Researcher: The target is a phage tail assembly protein from Oscillatoriales.

Target sequence: MNQENFAYTTFPFSLPKGLLDDQGKCHQEGVMRSTTGKDEIILQQDSRCWENPSYGLLVRLSQVIVRVGELTQITPELLEGLFLLDWQYLLNFYNSINPPEAALSLEGE

Starting minibinder: SEERRRKLAEYAERLEEMAESGEFTFREALEVLREVRRLIEDGESAEARSRFRQKLLYMAKFGRAGIREIARLIREMIS

Co-folded model of the target and the binder:
């Protein structure tokens, strides 16, 4: 099922290791869209994310990744299978297209 | 208390290996952190629990670097 990927600006990426699907196939290429302020606020207000903030980030990435290779249904469960090297890559990529609010950051120094 | 400290030391070492190699999946890291949280919430002060929760927020934003900080915090707790 294709969502509105042609209605959004998307940014292509290539994973260093690749995401393994349930058939064992490795997918390295994908596209990501920018996040919205609404998505950010909802995630920051979710008390479950305070208990496990890494899961909140999985949800956030699943909302903005349009596809990885042939995979178009990107769920938090699918993304749990990312290698940590790919995870770090995606965090950097996400931040490059979604500039941080530096004035609100505690880690700027 | 001795067994708890031993388990925490083992988890700290495992987290350090995961951060250094990057060959482990995110799911595997979450499983380790879930066990560490259980041990910390039953055996540490409210201040230690709060600091651990704060470092989990760092892990969400910084990936491998955040995992290193959590391992460092664990080693401080059991030293």
């Amino acid at each position: 099922m294709n969502q509105e990927n042609f209605a959004y600006t998307t940014f292509p990426f290539s994973l260093p290791k690749g995401l393994l699907d349930d058939q064992g196939k490795c997918h390295q290429e994908g596209v990501m869209r920018s996040t919205t302020g609404k998505d950010e606020i909802i995630l920051q207000q979710d008390s479950r994310c305070w208990e496990n903030p890494s899961y909140g980030l999985l949800v956030r990435l699943s909302q903005v990744i349009v596809r990885v290779g042939e995979l178009t249904q990107i769920t938090p469960e699918l993304l749990e299978g990312l290698f940590l090297l790919d995870w770090q890559y995606l965090l950097n990529f996400y931040n490059s297209i979604n500039p941080p609010e530096a004035a609100l950051s505690l880690e700027g120094e | 208390s001795e067994e708890r400290r031993r388990k925490l030391a083992e988890y700290a070492e495992r987290l350090e290996e995961m951060a250094e190699s990057g060959e482990f999946t995110f799911r595997e890291a979450l499983e380790v952190l879930r066990e560490v949280r259980r041990l910390i919430e039953d055996g540490e002060s409210a201040e230690a629990r709060s600091r651990f929760r704060q470092k989990l927020l760092y892990m969400a934003k910084f990936g491998r670097a955040g995992i290193r900080e959590i391992a460092r915090l664990i080693r401080e707790m059991i030293s």

Modeller: All structures and binding effects here are computed, and none has been tested experimentally.

Researcher: Where does the L57A variant stand relative to the starting binder?

Modeller: Far ahead in predicted binding, so it becomes the parent sequence. In the binder's third helix, leucine rests against target P53, which alanine only grazes. Elsewhere, binder L30 gains contact with target Y55, and binder T25 trades target L82 for F83. A smaller side chain may let the surfaces settle together more comfortably.

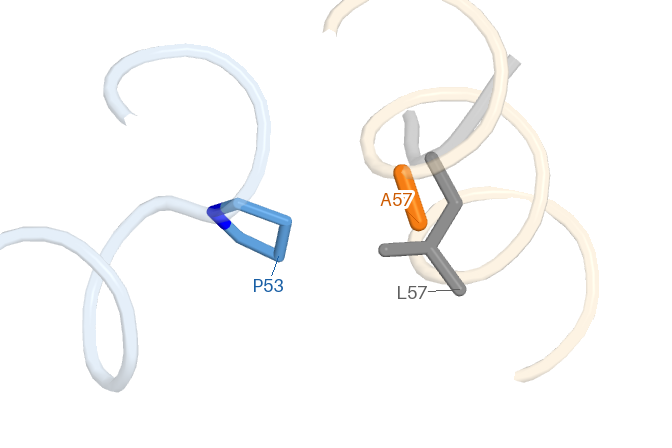
L57A beside target P53, with the old side chain in gray, the new one in orange and the target's residues in blue. In every panel, a dashed line is a polar contact in that particular model; the text counts only contacts that most of the models share.

Researcher: Does F62N strengthen the binder's hold on the target?

Modeller: Yes, predicted binding strengthens, and the mutation is carried forward. Both residues at this third-helix position only brush target Q88 and L91. Binder F26 gains contact with target L57, while binder L30, R53 and L56 lose packing. These contacts don't readily explain the improvement.

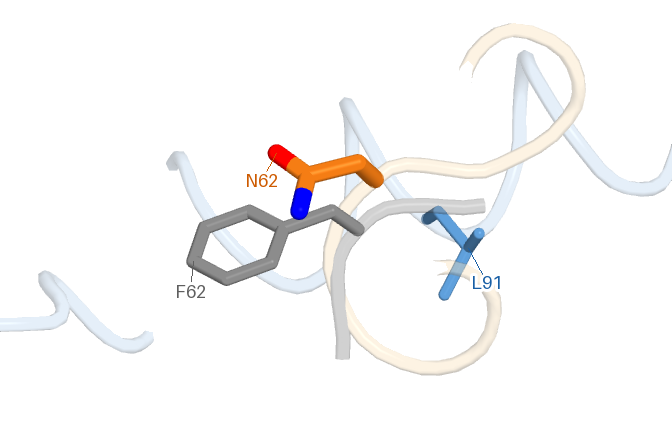
F62N with target L91.

Researcher: Is complex formation favored or disfavored by L33T?

Modeller: Strongly disfavored, the prediction says. Leucine in the second helix lightly touches target S54, whereas threonine has no consistent partner. Binder A29 and R64 also lose contact with target L84. Threonine is polar and less suited to helices, so it may unsettle the binder's own packing.

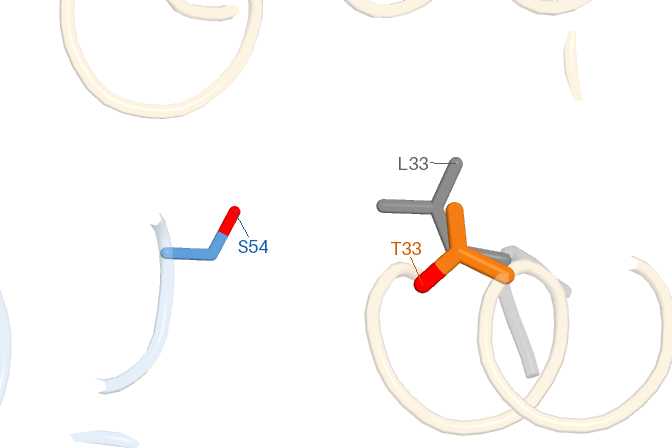
L33T with target S54.

Researcher: What is your best estimate: does R53Y strengthen, weaken or preserve binding?

Modeller: It weakens binding greatly, by this estimate. The third-helix arginine hydrogen-bonds to the backbone of target W50 and E51. Tyrosine finds no lasting contact, the binder shifts position, and binder M18 comes away from target L84. Arginine's flexible reach and hydrogen-bond donors probably secure this edge in a way the rigid ring cannot.

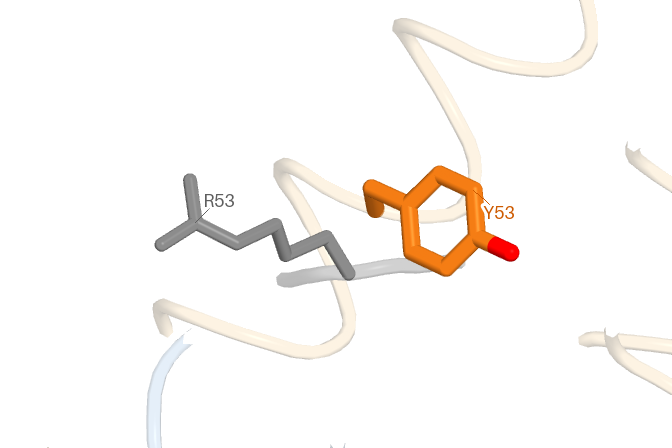
R53Y, with the earlier binder superimposed on the new pose and no target residue near enough to draw.

Researcher: Is the effect of F24M/K61E on affinity enhancing, neutral or detrimental?

Modeller: Highly detrimental, as modeled. Binder loop residue 24 keeps its backbone hydrogen bond to target L84. In the third helix, residue 61 swaps a faint contact with target N95 for one with L91, and binder R64 loses its packing against target W87. Removing the ring or reversing the charge could be responsible, but this variant cannot separate them.

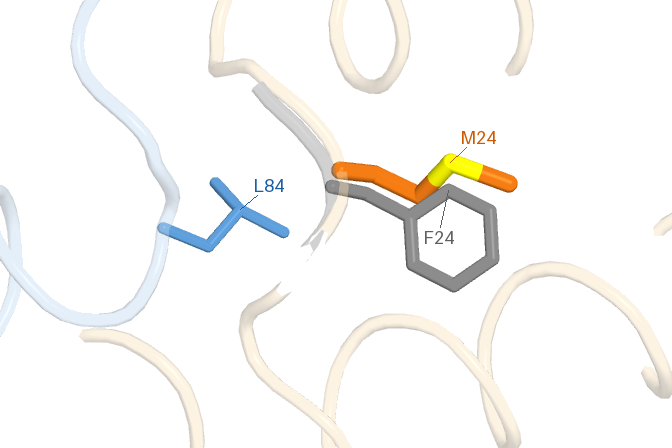
F24M with target L84.

Researcher: Would you keep the R37K/R64F variant or drop it?

Modeller: Keep it as the new parent sequence; predicted binding improves. Second-helix residue 37 moves its glancing contact from target N52 to E51. In the fourth helix, arginine lies against target L84 and W87, while phenylalanine lies against L84 and Q88 and retains the backbone hydrogen bond to Q88. Binder L30, R53 and L56 regain packing. A ring plausibly suits the largely nonpolar patch around target L84, though this comparison credits neither mutation alone.

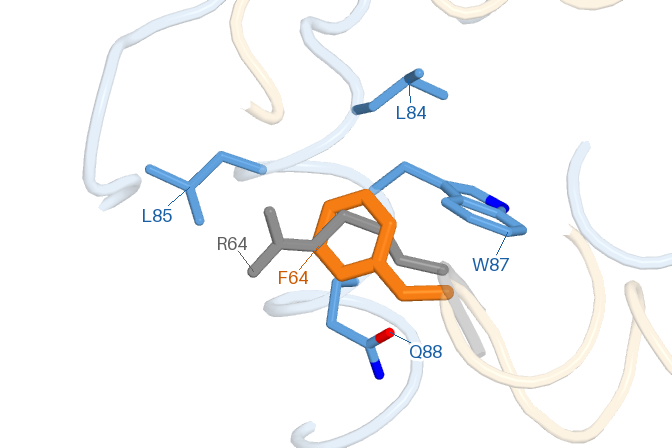
R64F with target L84, L85, W87 and Q88.

Researcher: Where does I67V stand relative to the parent sequence?

Modeller: Far behind in predicted binding. The fourth-helix isoleucine sits against target W87, which valine, one carbon shorter, hardly reaches. Binder L30, R53 and L56 lose contacts too. The extra length seems necessary to cover the tryptophan ring.

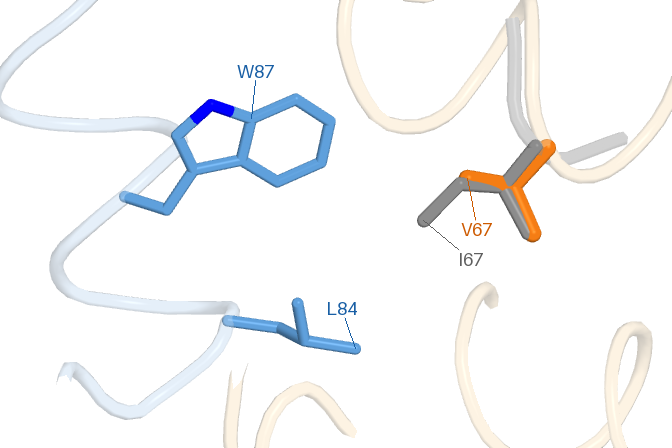
I67V with target L84 and W87.

Researcher: Does T25M tighten the binder's hold?

Modeller: No, predicted binding stays roughly where it was, and the parent sequence keeps threonine. Either side chain at this loop position meets target G81 and F83. Binder R34 gains a salt bridge to target E80, but binder G22 and R53 lose hydrogen bonds to target L84 and W50, respectively. The gains and losses may cancel.

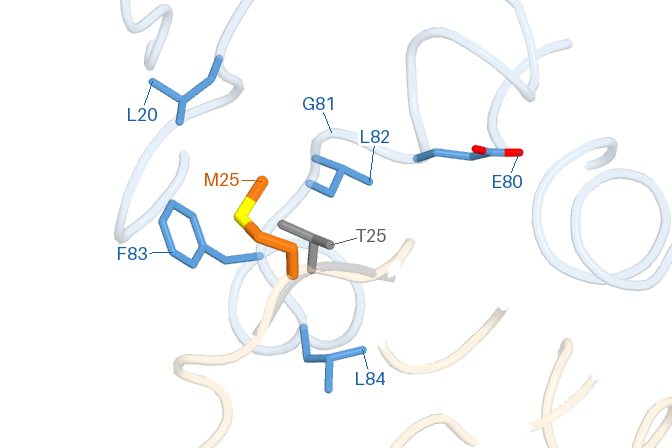
T25M with target L20, E80, G81, L82, F83 and L84.

Researcher: Does G22A/F24Q favor or disfavor complex formation?

Modeller: It is predicted to disfavor it heavily. In the parent sequence, both loop residues form backbone hydrogen bonds with target L84, and the glycine also bonds to target L85. The variant cannot be placed reliably on the target, so its contacts are unknown. The loop may need glycine's flexibility, phenylalanine's bulk or both to present its backbone.

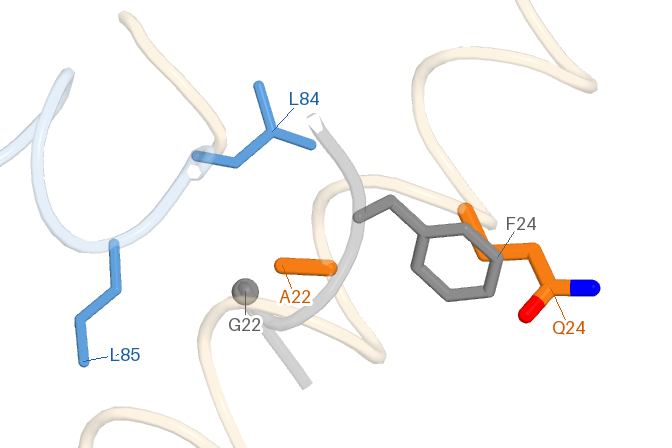
G22A/F24Q overlaid on the parent sequence's pose, with target L84 and L85.

Researcher: Would you expect L56E to strengthen, weaken or preserve binding?

Modeller: Weaken it, by this estimate. The third-helix leucine nestles against target P53 and S54. Glutamate replaces that packing with a hydrogen bond to S54, while binder R53 loses contacts with target W50 and P53. The new bond probably cannot repay the lost packing and the cost of drawing a charge out of water.

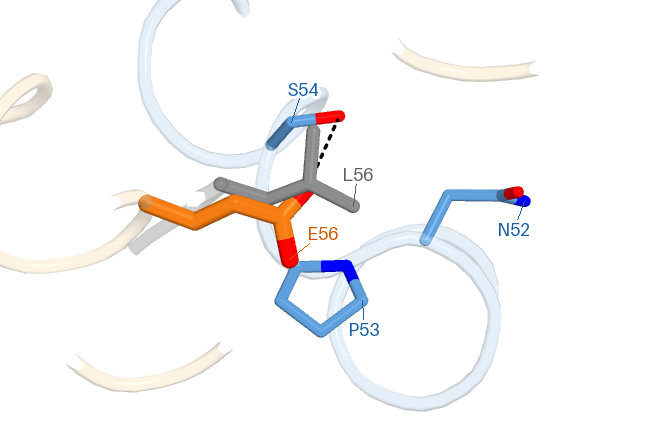
L56E with target N52, P53 and S54.

Researcher: How would you classify the effect of A57G on affinity?

Modeller: Enhancing, in the prediction, so glycine joins the parent sequence. Alanine skims target P53, and glycine skims both P53 and S54. The clearer change is next door, where binder L56 gains a backbone hydrogen bond with target S54. Glycine usually costs helix stability, but the progression from leucine to alanine to glycine suggests that close approach matters more here.

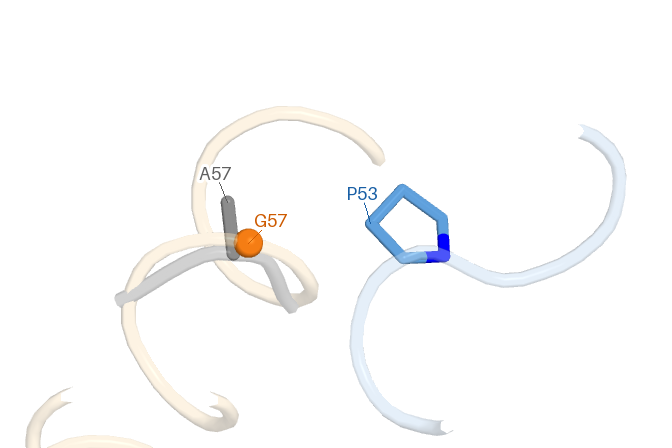
A57G with target P53.

Researcher: Would you keep or drop F64R?

Modeller: Drop it; predicted binding suffers. In the current parent sequence, phenylalanine contacts target L84, W87 and Q88. Restoring arginine preserves the backbone hydrogen bond and the packing with W87 and Q88, but gives up L84. Since binder K37 stays, this isolates a benefit of phenylalanine, probably its nonpolar fit against the leucine.

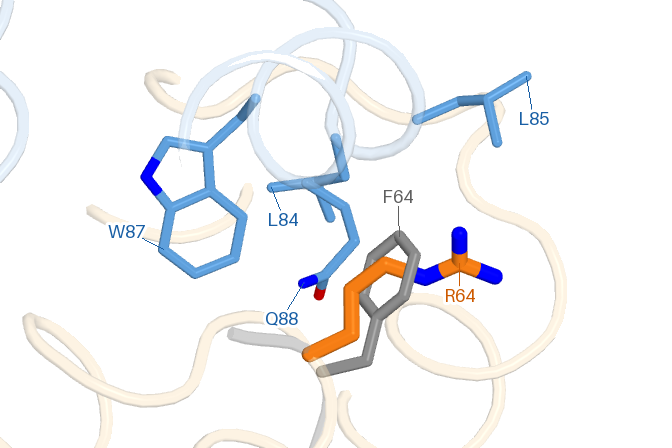
F64R with target L84, L85, W87 and Q88.

Researcher: How does the L56F variant compare with the parent sequence?

Modeller: It falls far behind in computed binding. Leucine's packing against target P53 and S54, and its backbone bond to S54, give way to marginal contacts with N52 and S54. Binder M18 and G22 also lose their hold on target L84. With glutamate also unfavorable, this site appears to need leucine's shape as well as its nonpolar character.

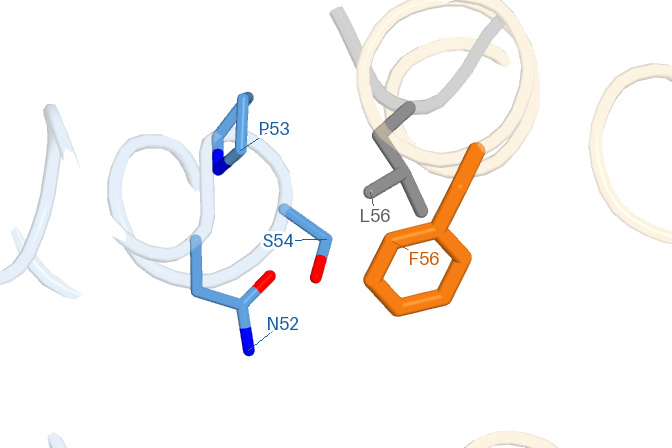
L56F with target N52, P53 and S54.

Researcher: Does M18L strengthen the hold on the target?

Modeller: No, predicted binding gets much weaker. Both side chains reach target L84 from the first helix. However, binder L56 loses its backbone bond to target S54, and binder F64 separates from target W87. Branched leucine may seat the helices differently from flexible methionine, though the local contact doesn't explain so large a drop.

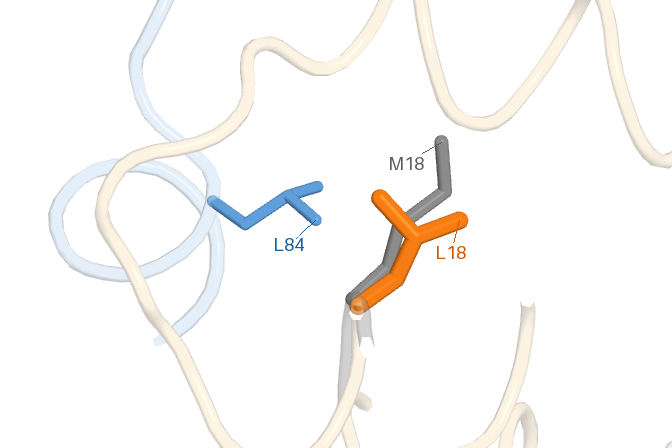
M18L with target L84.

Researcher: Is complex formation favored or disfavored by E23R?

Modeller: Neither; it is predicted to be about the same, so glutamate stays. From the loop, glutamate makes only slight contact with target K17 and F83, and arginine only with F83. Tolerance of a charge reversal suggests that attraction to K17 contributes little in this parent sequence.

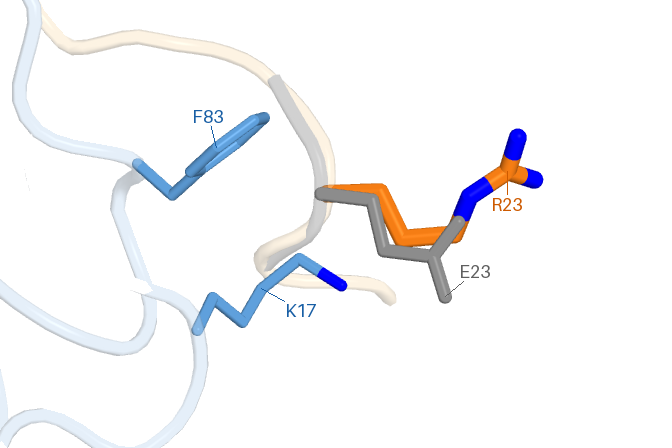
E23R with target K17 and F83.

Researcher: By your estimate, does M59K strengthen, weaken or preserve binding?

Modeller: It is expected to weaken it sharply. The third-helix methionine fits against target S54 and W87, while lysine keeps no stable contact. Binder M18, G22 and R53 lose interactions as well. Lysine is similarly long and flexible, but its charged tip is probably unwelcome in this packed spot.

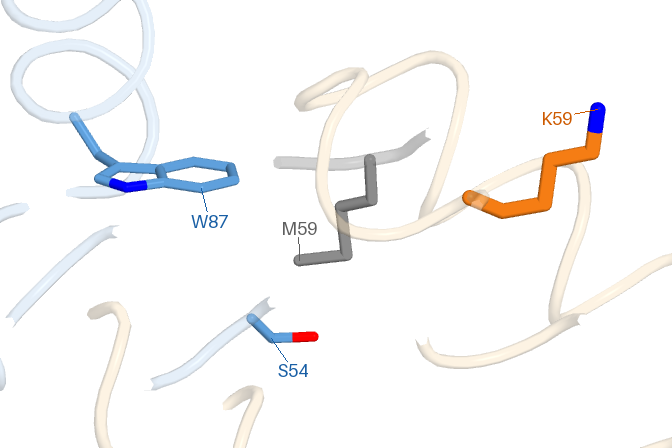
M59K with target S54 and W87.

Researcher: Is F64P enhancing, neutral or detrimental for affinity?

Modeller: Severely detrimental, as modeled. Proline still meets target L84, W87 and Q88, but the backbone hydrogen bond to Q88 disappears, and binder M18, G22 and F26 lose contacts with target L84. Proline lacks the backbone amide hydrogen that both phenylalanine and arginine offer, which may explain the damage.

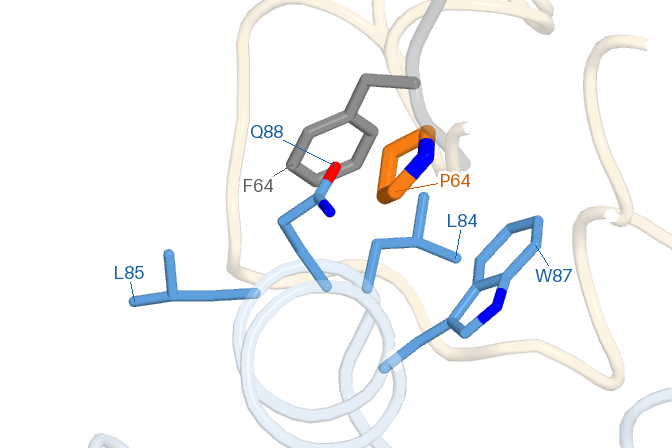
F64P with target L84, L85, W87 and Q88.

Researcher: Which design comes out best overall?

Modeller: The one carrying R37K/L57G/F62N/R64F. It is predicted to bind far better than the starting binder, and its interface is modeled with confidence.

Final sequence: SEERRRKLAEYAERLEEMAESGEFTFREALEVLREVKRLIEDGESAEARSRFRQKLGYMAKNGFAGIREIARLIREMIS

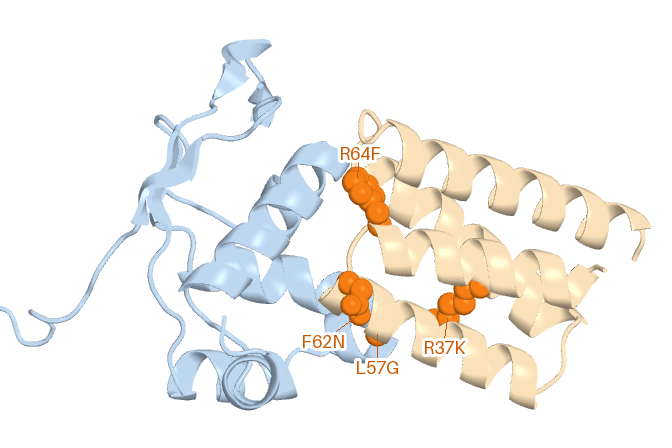
The final complex, with the target in pale blue, the binder in pale orange and side chains that differ from the start as orange spheres.

Researcher: What does this target want from a binder?

Modeller: The predictions favor nonpolar cover for target L84 and W87, supplied by binder M18, F26, A29, M59, F64 and I67. Shape appears to matter: methionine at 18 and 59, an aromatic ring at 64 and isoleucine's reach at 67. Alongside, binder G22, F24 and F26 hydrogen-bond to the target's backbone, and binder R27 forms a salt bridge with target E80, although no variant probes binder positions 26, 27 or 29.

Around target P53 and S54, they favor a closely seated third helix, with glycine at 57, leucine at 56 and arginine at 53 reaching the target's backbone. Binder positions 23 and 25 tolerate the substitutions tried, and asparagine is preferred to phenylalanine at 62 for unclear reasons.

The predictions argue against glutamate or phenylalanine at binder position 56, lysine at 59, tyrosine at 53, threonine at 33 and proline at 64, and against the paired mutations F24M/K61E and G22A/F24Q.